Target, the bacterial sulfur carrier protein ThiS: MKIRLNGLDKGVPDGATIDALLTLYGIERAGIAVEVNREIVPKRMHAETVLAEDDSVEVVRMTGGG

Starting design, an antibody Fv: VH: QVQLVQSGAEVKKPGASVKVSCKAFGYTANEYNIHWVRQAPGQGLEWVGWIMPKFGLANYAQKFQGRVTMTRDTSISTAYMELSRLRSDDTAVYYCARFDHLEEAHHIWGQGTMVTVSS VL: DIQMTQSPSSVSASVGDRVTIACRASESIDNNENWYQQRPGKAPQLLIYATKNLHSGVPSRFSGSGSGTDFTLTINSLQPEDFATYYCQQLSVLSVTFGGGTKLEIK

Co-folded model of the target and the binder:
């Protein structure tokens, strides 16, 4: 399936979680915040939050705070 | 220090298999895909596939489907690529790499492993 | 699979010249496109990520442009240390594809 990641189209396996997305695309986990469709998803929920077709995912790196 | 360190050079005969290792240092290896890329002497870069170490799931380039197997041992932060039924045109340097698809921070390549297949 | 067609395969140029290298994707990849420099005997090194962003430490004489299917690497005012092979790369889908490479030789 296809999602948007920081404004770019990316392919992911069907049923991929946020955690799977981060692993798949090599995204550094330290100091990030993740939004799905403009809603923040806490880090503890990344492994169980399943992505859907055309979801908008934003990964933001938090300076100095992690 | 973030680093990928590969096993040493190999010399093989046609029809044999080779297994190359890639050990990760300085980061949580289980959380990031490892890619394998090869380069024949005087030739360009050719993607072989990736492994998702957390799940042991792999994706291979169509050219290598049926001849390549990617595995890992999460207890020692090590990924493996095994290529079977070797031919002389499999002679190449084999790199493991971690690619950061969004940012520059962690584009990391191993030092390469020369695999020579002599007929 | 997405194919990346890179041209030219080699370039011979002088110090101070401007060099342009092209890469074409077989289908739209947005800006999911990188450029690598590889010196002889070394692993490839990232130059440009997401089409136009310079990797940390890359001199400003390097620039990238394009989107969709057509991408360009430009080296302004070529220097002796720029003697290397250059590769484009797509990262839009689960598979990864490199261009065939451009060998830059300085006369």
């Amino acid at each position: 399936m296809k999602i948007r990641l920081n404004g770019l189209d990316k392919g992911v396996p069907d049923g991929a979680t946020i955690d799977a997305l981060l692993t798949l695309y090599g995204i550094e986990r330290a100091g990030i915040a993740v939004e799905v469709n403009r809603e923040i998803v806490p880090k503890r929920m990344h492994a169980e939050t399943v992505l859907a077709e055309d979801d908008s995912v934003e990964v933001v790196r938090m300076t100095g705070g992690g | 220090q973030v680093q990928l360190v590969q096993s040493g050079a190999e010399v093989k005969k046609p029809g044999a298999s080779v297994k190359v290792s890639c050990k990760a240092f300085g980061y949580t290896a289980n959380e990031y895909n490892i890619h394998w890329v090869r380069q024949a002497p005087g030739q360009g870069l050719e993607w072989v596939g990736w492994i998702m170490p957390k799940f042991g799931l792999a994706n291979y380039a169509q050219k290598f489907q049926g001849r390549v197997t990617m595995t890992r041992d999460t207890s020692i932060s090590t990924a493996y690529m095994e290529l079977s039924r070797l031919r002389s045109d499999d002679t190449a340097v084999y790199y493991c790499a971690r690619f950061d698809h969004l940012e520059e921070a962690h584009h990391i390549w191993g030092q390469g492993t020369m695999v020579t297949v002599s007929s | 699979d997405i194919q990346m067609t890179q041209s030219p395969s080699s370039v011979s140029a002088s110090v101070g010249d401007r060099v342009t290298i092209a890469c074409r994707a077989s289908e739209s990849i947005d800006n999911n496109e990188n450029w690598y420099q590889q010196r002889p005997g070394k692993a490839p090194q990232l130059l440009i990520y997401a089409t136009k962003n310079l990797h940390s430490g890359v001199p400003s004489r390097f620039s990238g442009s394009g989107s969709g299917t057509d991408f360009t690497l430009t080296i302004n005012s070529l220097q002796p240390e720029d003697f290397a092979t250059y590769y484009c790369q797509q990262l839009s889908v689960l598979s990864v594809t490199f261009g065939g490479g451009t060998k830059l030789e300085i006369k």

The site on ThiS includes a helix carrying D19, A20, T23, L24 and Y25, and the following loop from G26 to R29. Beside these lie the strand and loop residues from R4 to P13, and V59 and R61 on a further strand. VH covers mainly the helix and its loop, while VL lies along L8 to P13.

Binder residues are marked VH or VL and numbered sequentially along each chain; unmarked residues belong to the target. All structures and binding outcomes here are computational predictions, not assay results.

## Trial 1

Predicted affinity after VH W50V and VL L94W stands far below that of the starting design. Both original side chains rest against L24, and VL L94 also covers G11, V12 and P13. The variant cannot be placed reliably on the target. Lost packing from the smaller valine or crowding by the larger tryptophan could each be responsible.

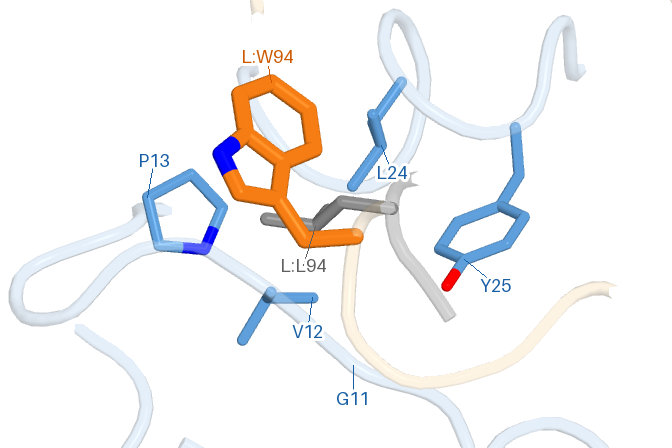
VL L94W, with the old side chain in gray, the new one in orange, and target residues G11, V12, P13, L24 and Y25 in blue. Here and below, any dashes link polar atoms that lie close in one sampled model; the description keeps to bonds found in a majority of the models.

## Trial 2

VH E31S and VH R98T, placed in the starting design, seem inconsequential for predicted binding. The serine gives up the backbone hydrogen bonds of VH E31 to T23 and R29, and the threonine loses the salt bridge to E28. The pose shifts, separating VH Y32 from G26 and E28 and breaking the backbone bond between VH N33 and T23. New packing of VH W50 against P13, and of VH F55 against D19 and T23, may compensate. The swaps are not kept.

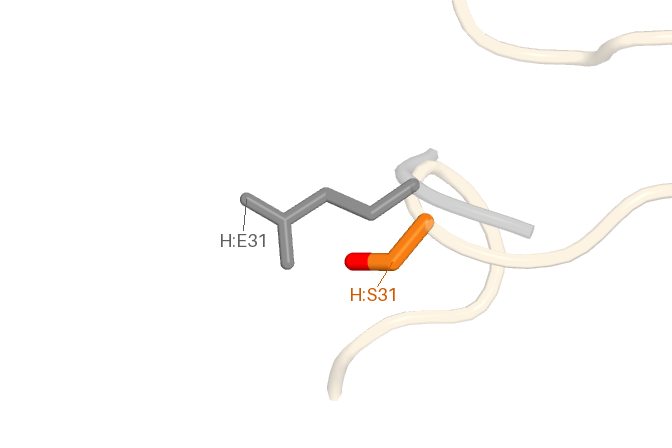
VH E31S, with the old binder laid onto the new pose and no target residue close enough to draw.

## Trial 3

For VL D30P with VL L94N, the direction of predicted binding is steeply downward from the starting design. VL D30 originally hydrogen bonds to the D9 backbone, a role proline is poorly equipped to fill. Asparagine puts a polar amide where leucine met the nonpolar V12 and P13. Either change could be costly, but the variant yields no dependable pose to distinguish them.

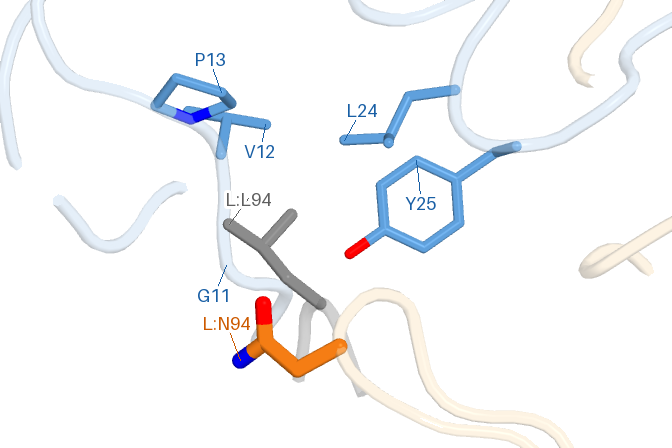
VL L94N beside G11, V12, P13, L24 and Y25.

## Trial 4

Against the starting design, the combination of VH Y32W, VL N32Y and VL S92I is predicted to bind much more weakly. Before the swaps, VH Y32 lies on G26 to E28, VL N32 hydrogen bonds to K10 and the D9 backbone, and VL S92 pairs backbones with G11. Each replacement is bulkier, so crowding is plausible, although the new arrangement is too uncertain to confirm it.

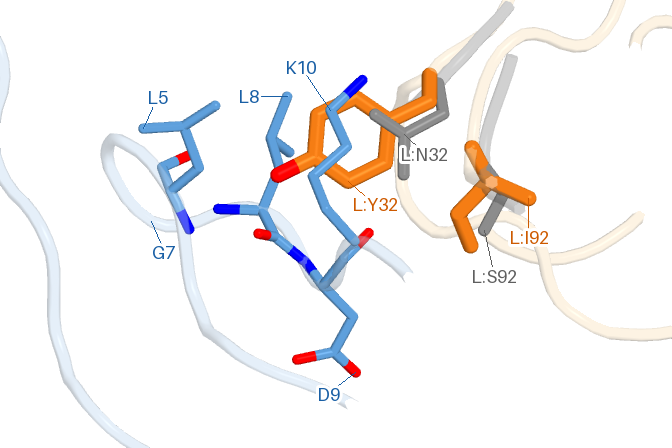
VL N32Y and VL S92I, laid onto the earlier design's pose, near L5, G7, L8, D9 and K10.

## Trial 5

With VH E31Y introduced, computed affinity falls below that of the starting design. The glutamate lies against R29, and its backbone bonds to T23 and R29; the tyrosine variant has no trustworthy pose. Since serine is tolerated here in trial 2, the bulky ring is a likelier cause than the lost charge.

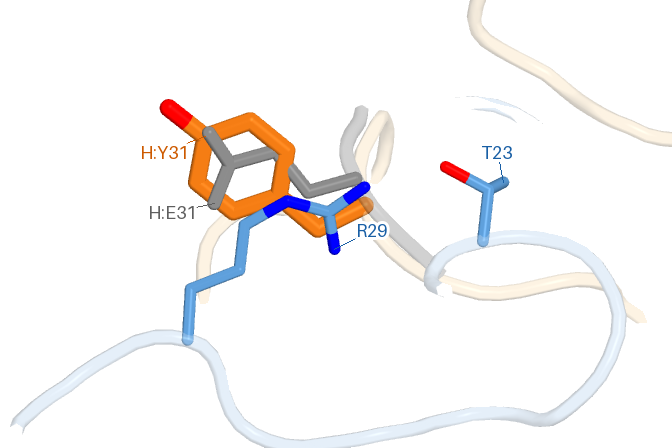
VH E31Y beside T23 and R29.

## Trial 6

Predicted affinity after VH N33A and VH D100T stands far above that of the starting design, and this variant becomes the best design so far. Alanine keeps the backbone bond to T23 and the packing against L24, while threonine, like the aspartate, only grazes Y25 and G26. Elsewhere, VH F55 settles onto D19 and T23, and VL L94 leaves L24.

The contacts at the swapped positions do not explain the gain. A smaller side chain may seat the helix better, or removing a charge may ease burial at the interface, but neither swap is tested alone.

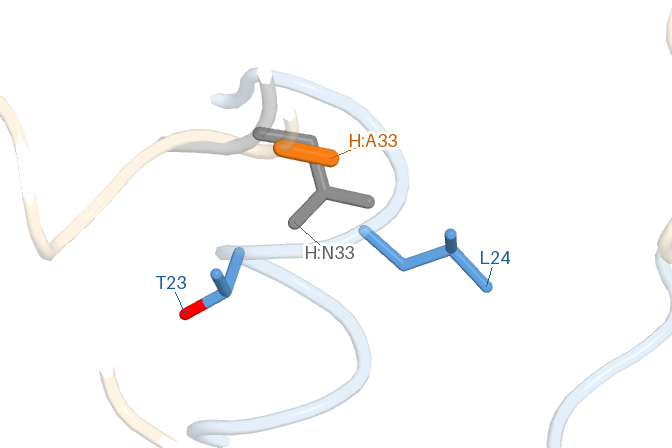
VH N33A beside T23 and L24.

## Trial 7

VH F55Y, VH R98K and VL S92D, placed in the best design so far, seem unfavorable to predicted binding. Tyrosine retains the helix packing and adds hydrogen bonds to D19 and the A20 backbone, and lysine engages G26 and E28. However, VL D92 loses the backbone bond to G11, and VH Y32, VH M52 and VH K54 each lose some packing. The added polar contacts, which must compete with water, apparently do not offset these losses.

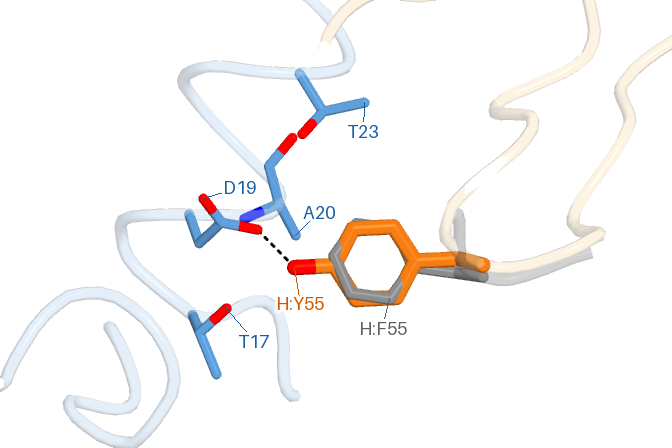
VH F55Y beside T17, D19, A20 and T23.

## Trial 8

Compared with the best design so far, VL L91N gives stronger predicted binding and is carried forward. The leucine at this stage only brushes K10 and Y25, whereas the asparagine hydrogen bonds to K10 through its backbone. A smaller, polar residue probably suits the surroundings of this lysine. There are also indirect changes: the R61 salt bridge passes from VH E103 to VH E104, and VH L102 trades L5 for V59.

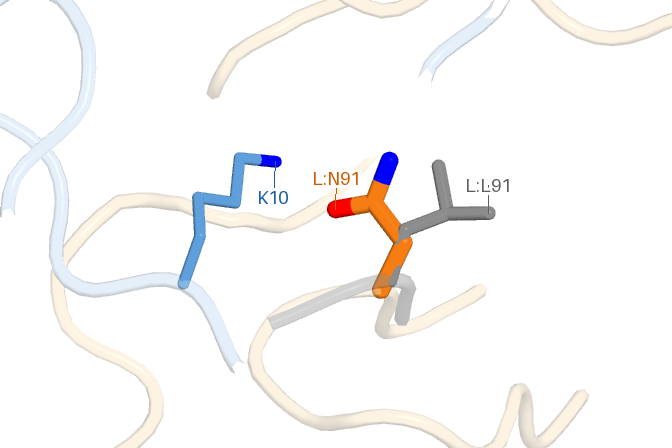
VL L91N beside K10.

## Trial 9

With VL N32K and VL S92Q introduced into the best design so far, modelled affinity falls sharply. Lysine keeps the bond to the D9 backbone but loses the asparagine's contacts with L8 and K10, perhaps because it brings a positive charge toward K10. Glutamine loses the backbone pairing with G11, and VL D30 no longer bonds to D9. New packing of VL V93 against L24 and Y25 does not appear to make up the difference.

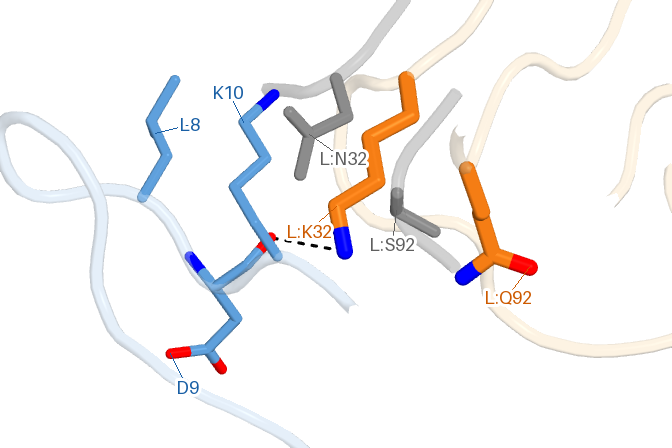
VL N32K and VL S92Q beside L8, D9 and K10.

## Trial 10

Expected affinity after VH L57I, VH T100N and VL S92D stands below that of the best design so far. Each position gives something up: VH I57 leaves P13, VH N100 loses the threonine's hydrogen bond and packing with G26, and VL D92 loses the G11 backbone bond. That last loss recurs from trials 7 and 9, which suggests that it matters, though it always accompanies other swaps.

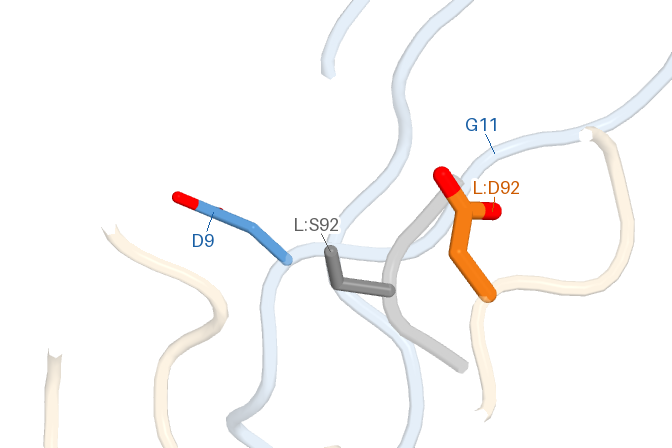
VL S92D beside D9 and G11.

## Trial 11

VH Y32T, placed in the best design so far, seems unfavorable to computed binding. The tyrosine spans G26 and E28, while the shorter threonine reaches only G26. VH R98 gains a salt bridge to E28 and VH H101 gains packing, but VH E104 loses its bridge to R61. The broad ring probably covers this loop better.

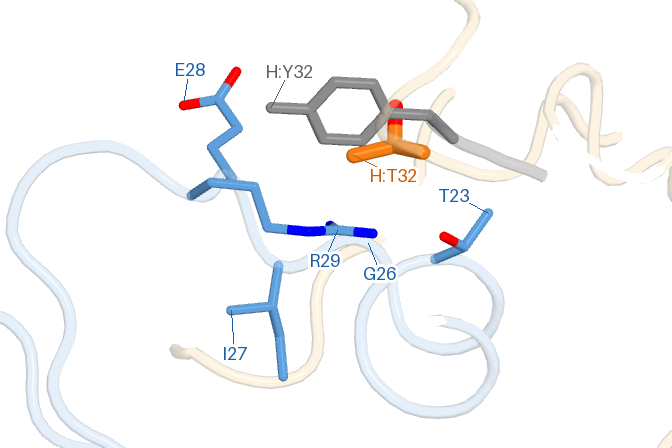
VH Y32T beside T23 and the loop from G26 to R29.

## Trial 12

For VH H101I, VH E104P and VL L94I together, the direction of predicted binding is upward, and all three enter the best design so far. VH I101 keeps the histidine's backbone bond and packing with Y25 and extends to L5 and I27, a nonpolar patch suited to an aliphatic side chain. Proline replaces the R61 salt bridge with packing and removes a negative charge near E28. VL I94 holds G11 and V12 but releases P13, which VH W50 now contacts. The share of each swap is unresolved.

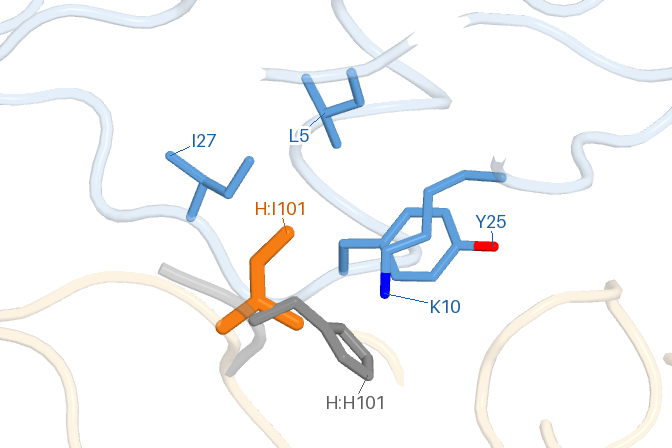
VH H101I beside L5, K10, Y25 and I27.

## Trial 13

Against the best design so far, VH M52L is predicted to be about equivalent and is not kept. Leucine preserves the methionine's packing with T23 and L24 but misses A20, suggesting that this contact contributes little.

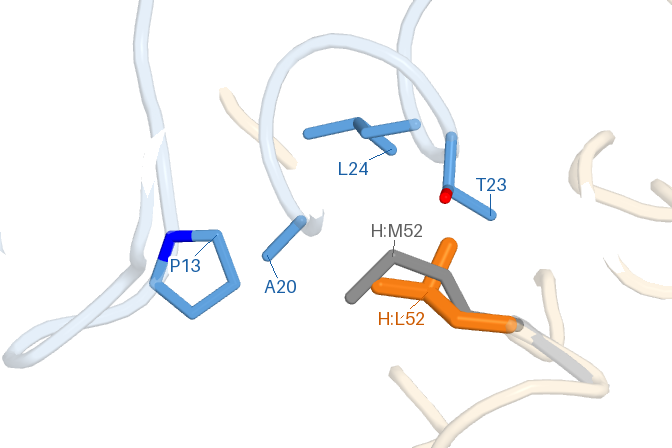
VH M52L beside P13, A20, T23 and L24.

## Trial 14

With VH E31D introduced, predicted affinity holds roughly steady, and the best design so far is unchanged. Aspartate keeps the backbone bond and packing with R29 and adds a salt bridge to it, while VH K54 loses packing against D19. These changes may cancel, or the charge pair may simply be worth little.

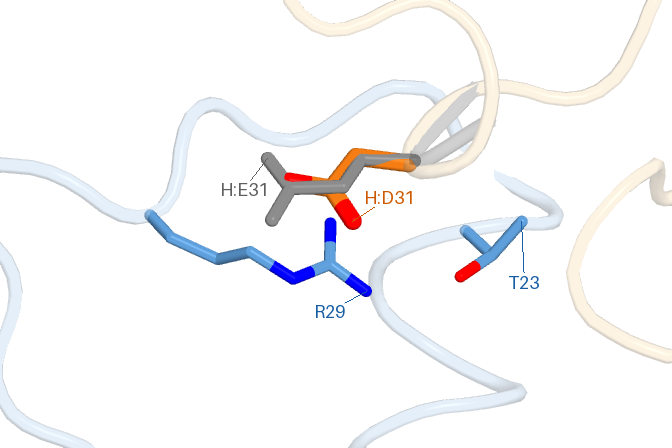
VH E31D beside T23 and R29.

## Trial 15

Computed affinity after VH A33I and VH W50Y stands far below that of the best design so far. Isoleucine touches T23 and L24 but loses the alanine's backbone bond to T23. Tyrosine only skims L24, where tryptophan covered both P13 and L24. VH M52, VH K54 and VH F55 also lose packing at A20 or D19, consistent with a branched side chain displacing the helix, although the smaller ring may contribute too.

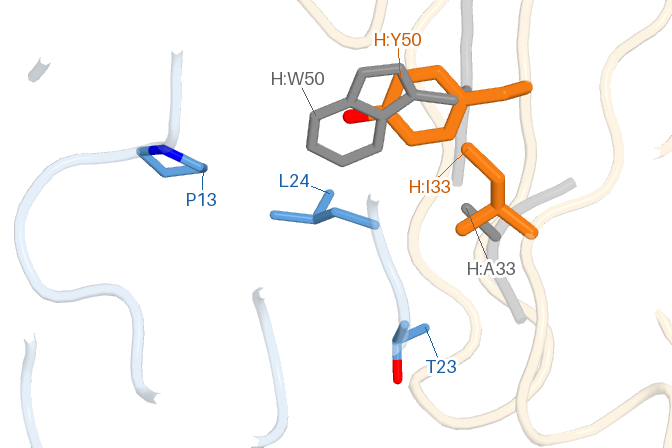
VH A33I and VH W50Y beside P13, T23 and L24.

## Final design

The best design overall comes from trial 12: VH: QVQLVQSGAEVKKPGASVKVSCKAFGYTANEYAIHWVRQAPGQGLEWVGWIMPKFGLANYAQKFQGRVTMTRDTSISTAYMELSRLRSDDTAVYYCARFTILEPAHHIWGQGTMVTVSS VL: DIQMTQSPSSVSASVGDRVTIACRASESIDNNENWYQQRPGKAPQLLIYATKNLHSGVPSRFSGSGSGTDFTLTINSLQPEDFATYYCQQNSVISVTFGGGTKLEIK

It carries VH N33A, VH D100T, VH H101I, VH E104P, VL L91N and VL L94I. Its predicted binding is far stronger than that of the starting design, and its interface is modelled with confidence.

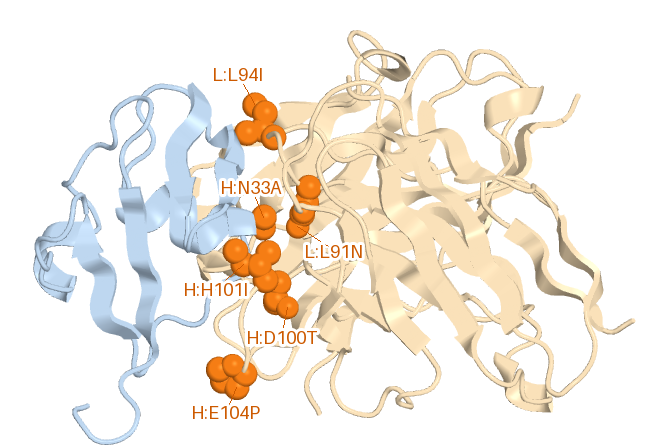
The whole final complex, with the target in pale blue, the binder in pale orange, and side chains that differ from the start as orange spheres.

## What the predictions favor

At the helix, the predictions favor a small residue at VH 33 that preserves the backbone bond to T23, surrounded by large nonpolar side chains: VH W50, VH F55, and methionine or leucine at VH 52. The adjoining loop suits the ring of VH Y32. The best design places aliphatic VH I101 and VH L102 on the patch formed by L5, Y25, I27 and V59, with uncharged VH T100 and VH P104 nearby, although the swaps in this stretch are only tested in combination.

Along L8 to G11, the predictions favor compact polar residues that maintain hydrogen bonds, namely VL D30, VL N32, VL N91 and VL S92, with leucine or isoleucine at VL 94 against V12.

Single swaps argue against tyrosine at VH 31 and threonine at VH 32. Combined swaps suggest avoiding bulk at VH 33, VL 32 and VL 92, a smaller residue at VH 50, and tryptophan or asparagine at VL 94. Overall, close nonpolar packing and intact backbone hydrogen bonds track predicted binding better than added salt bridges do.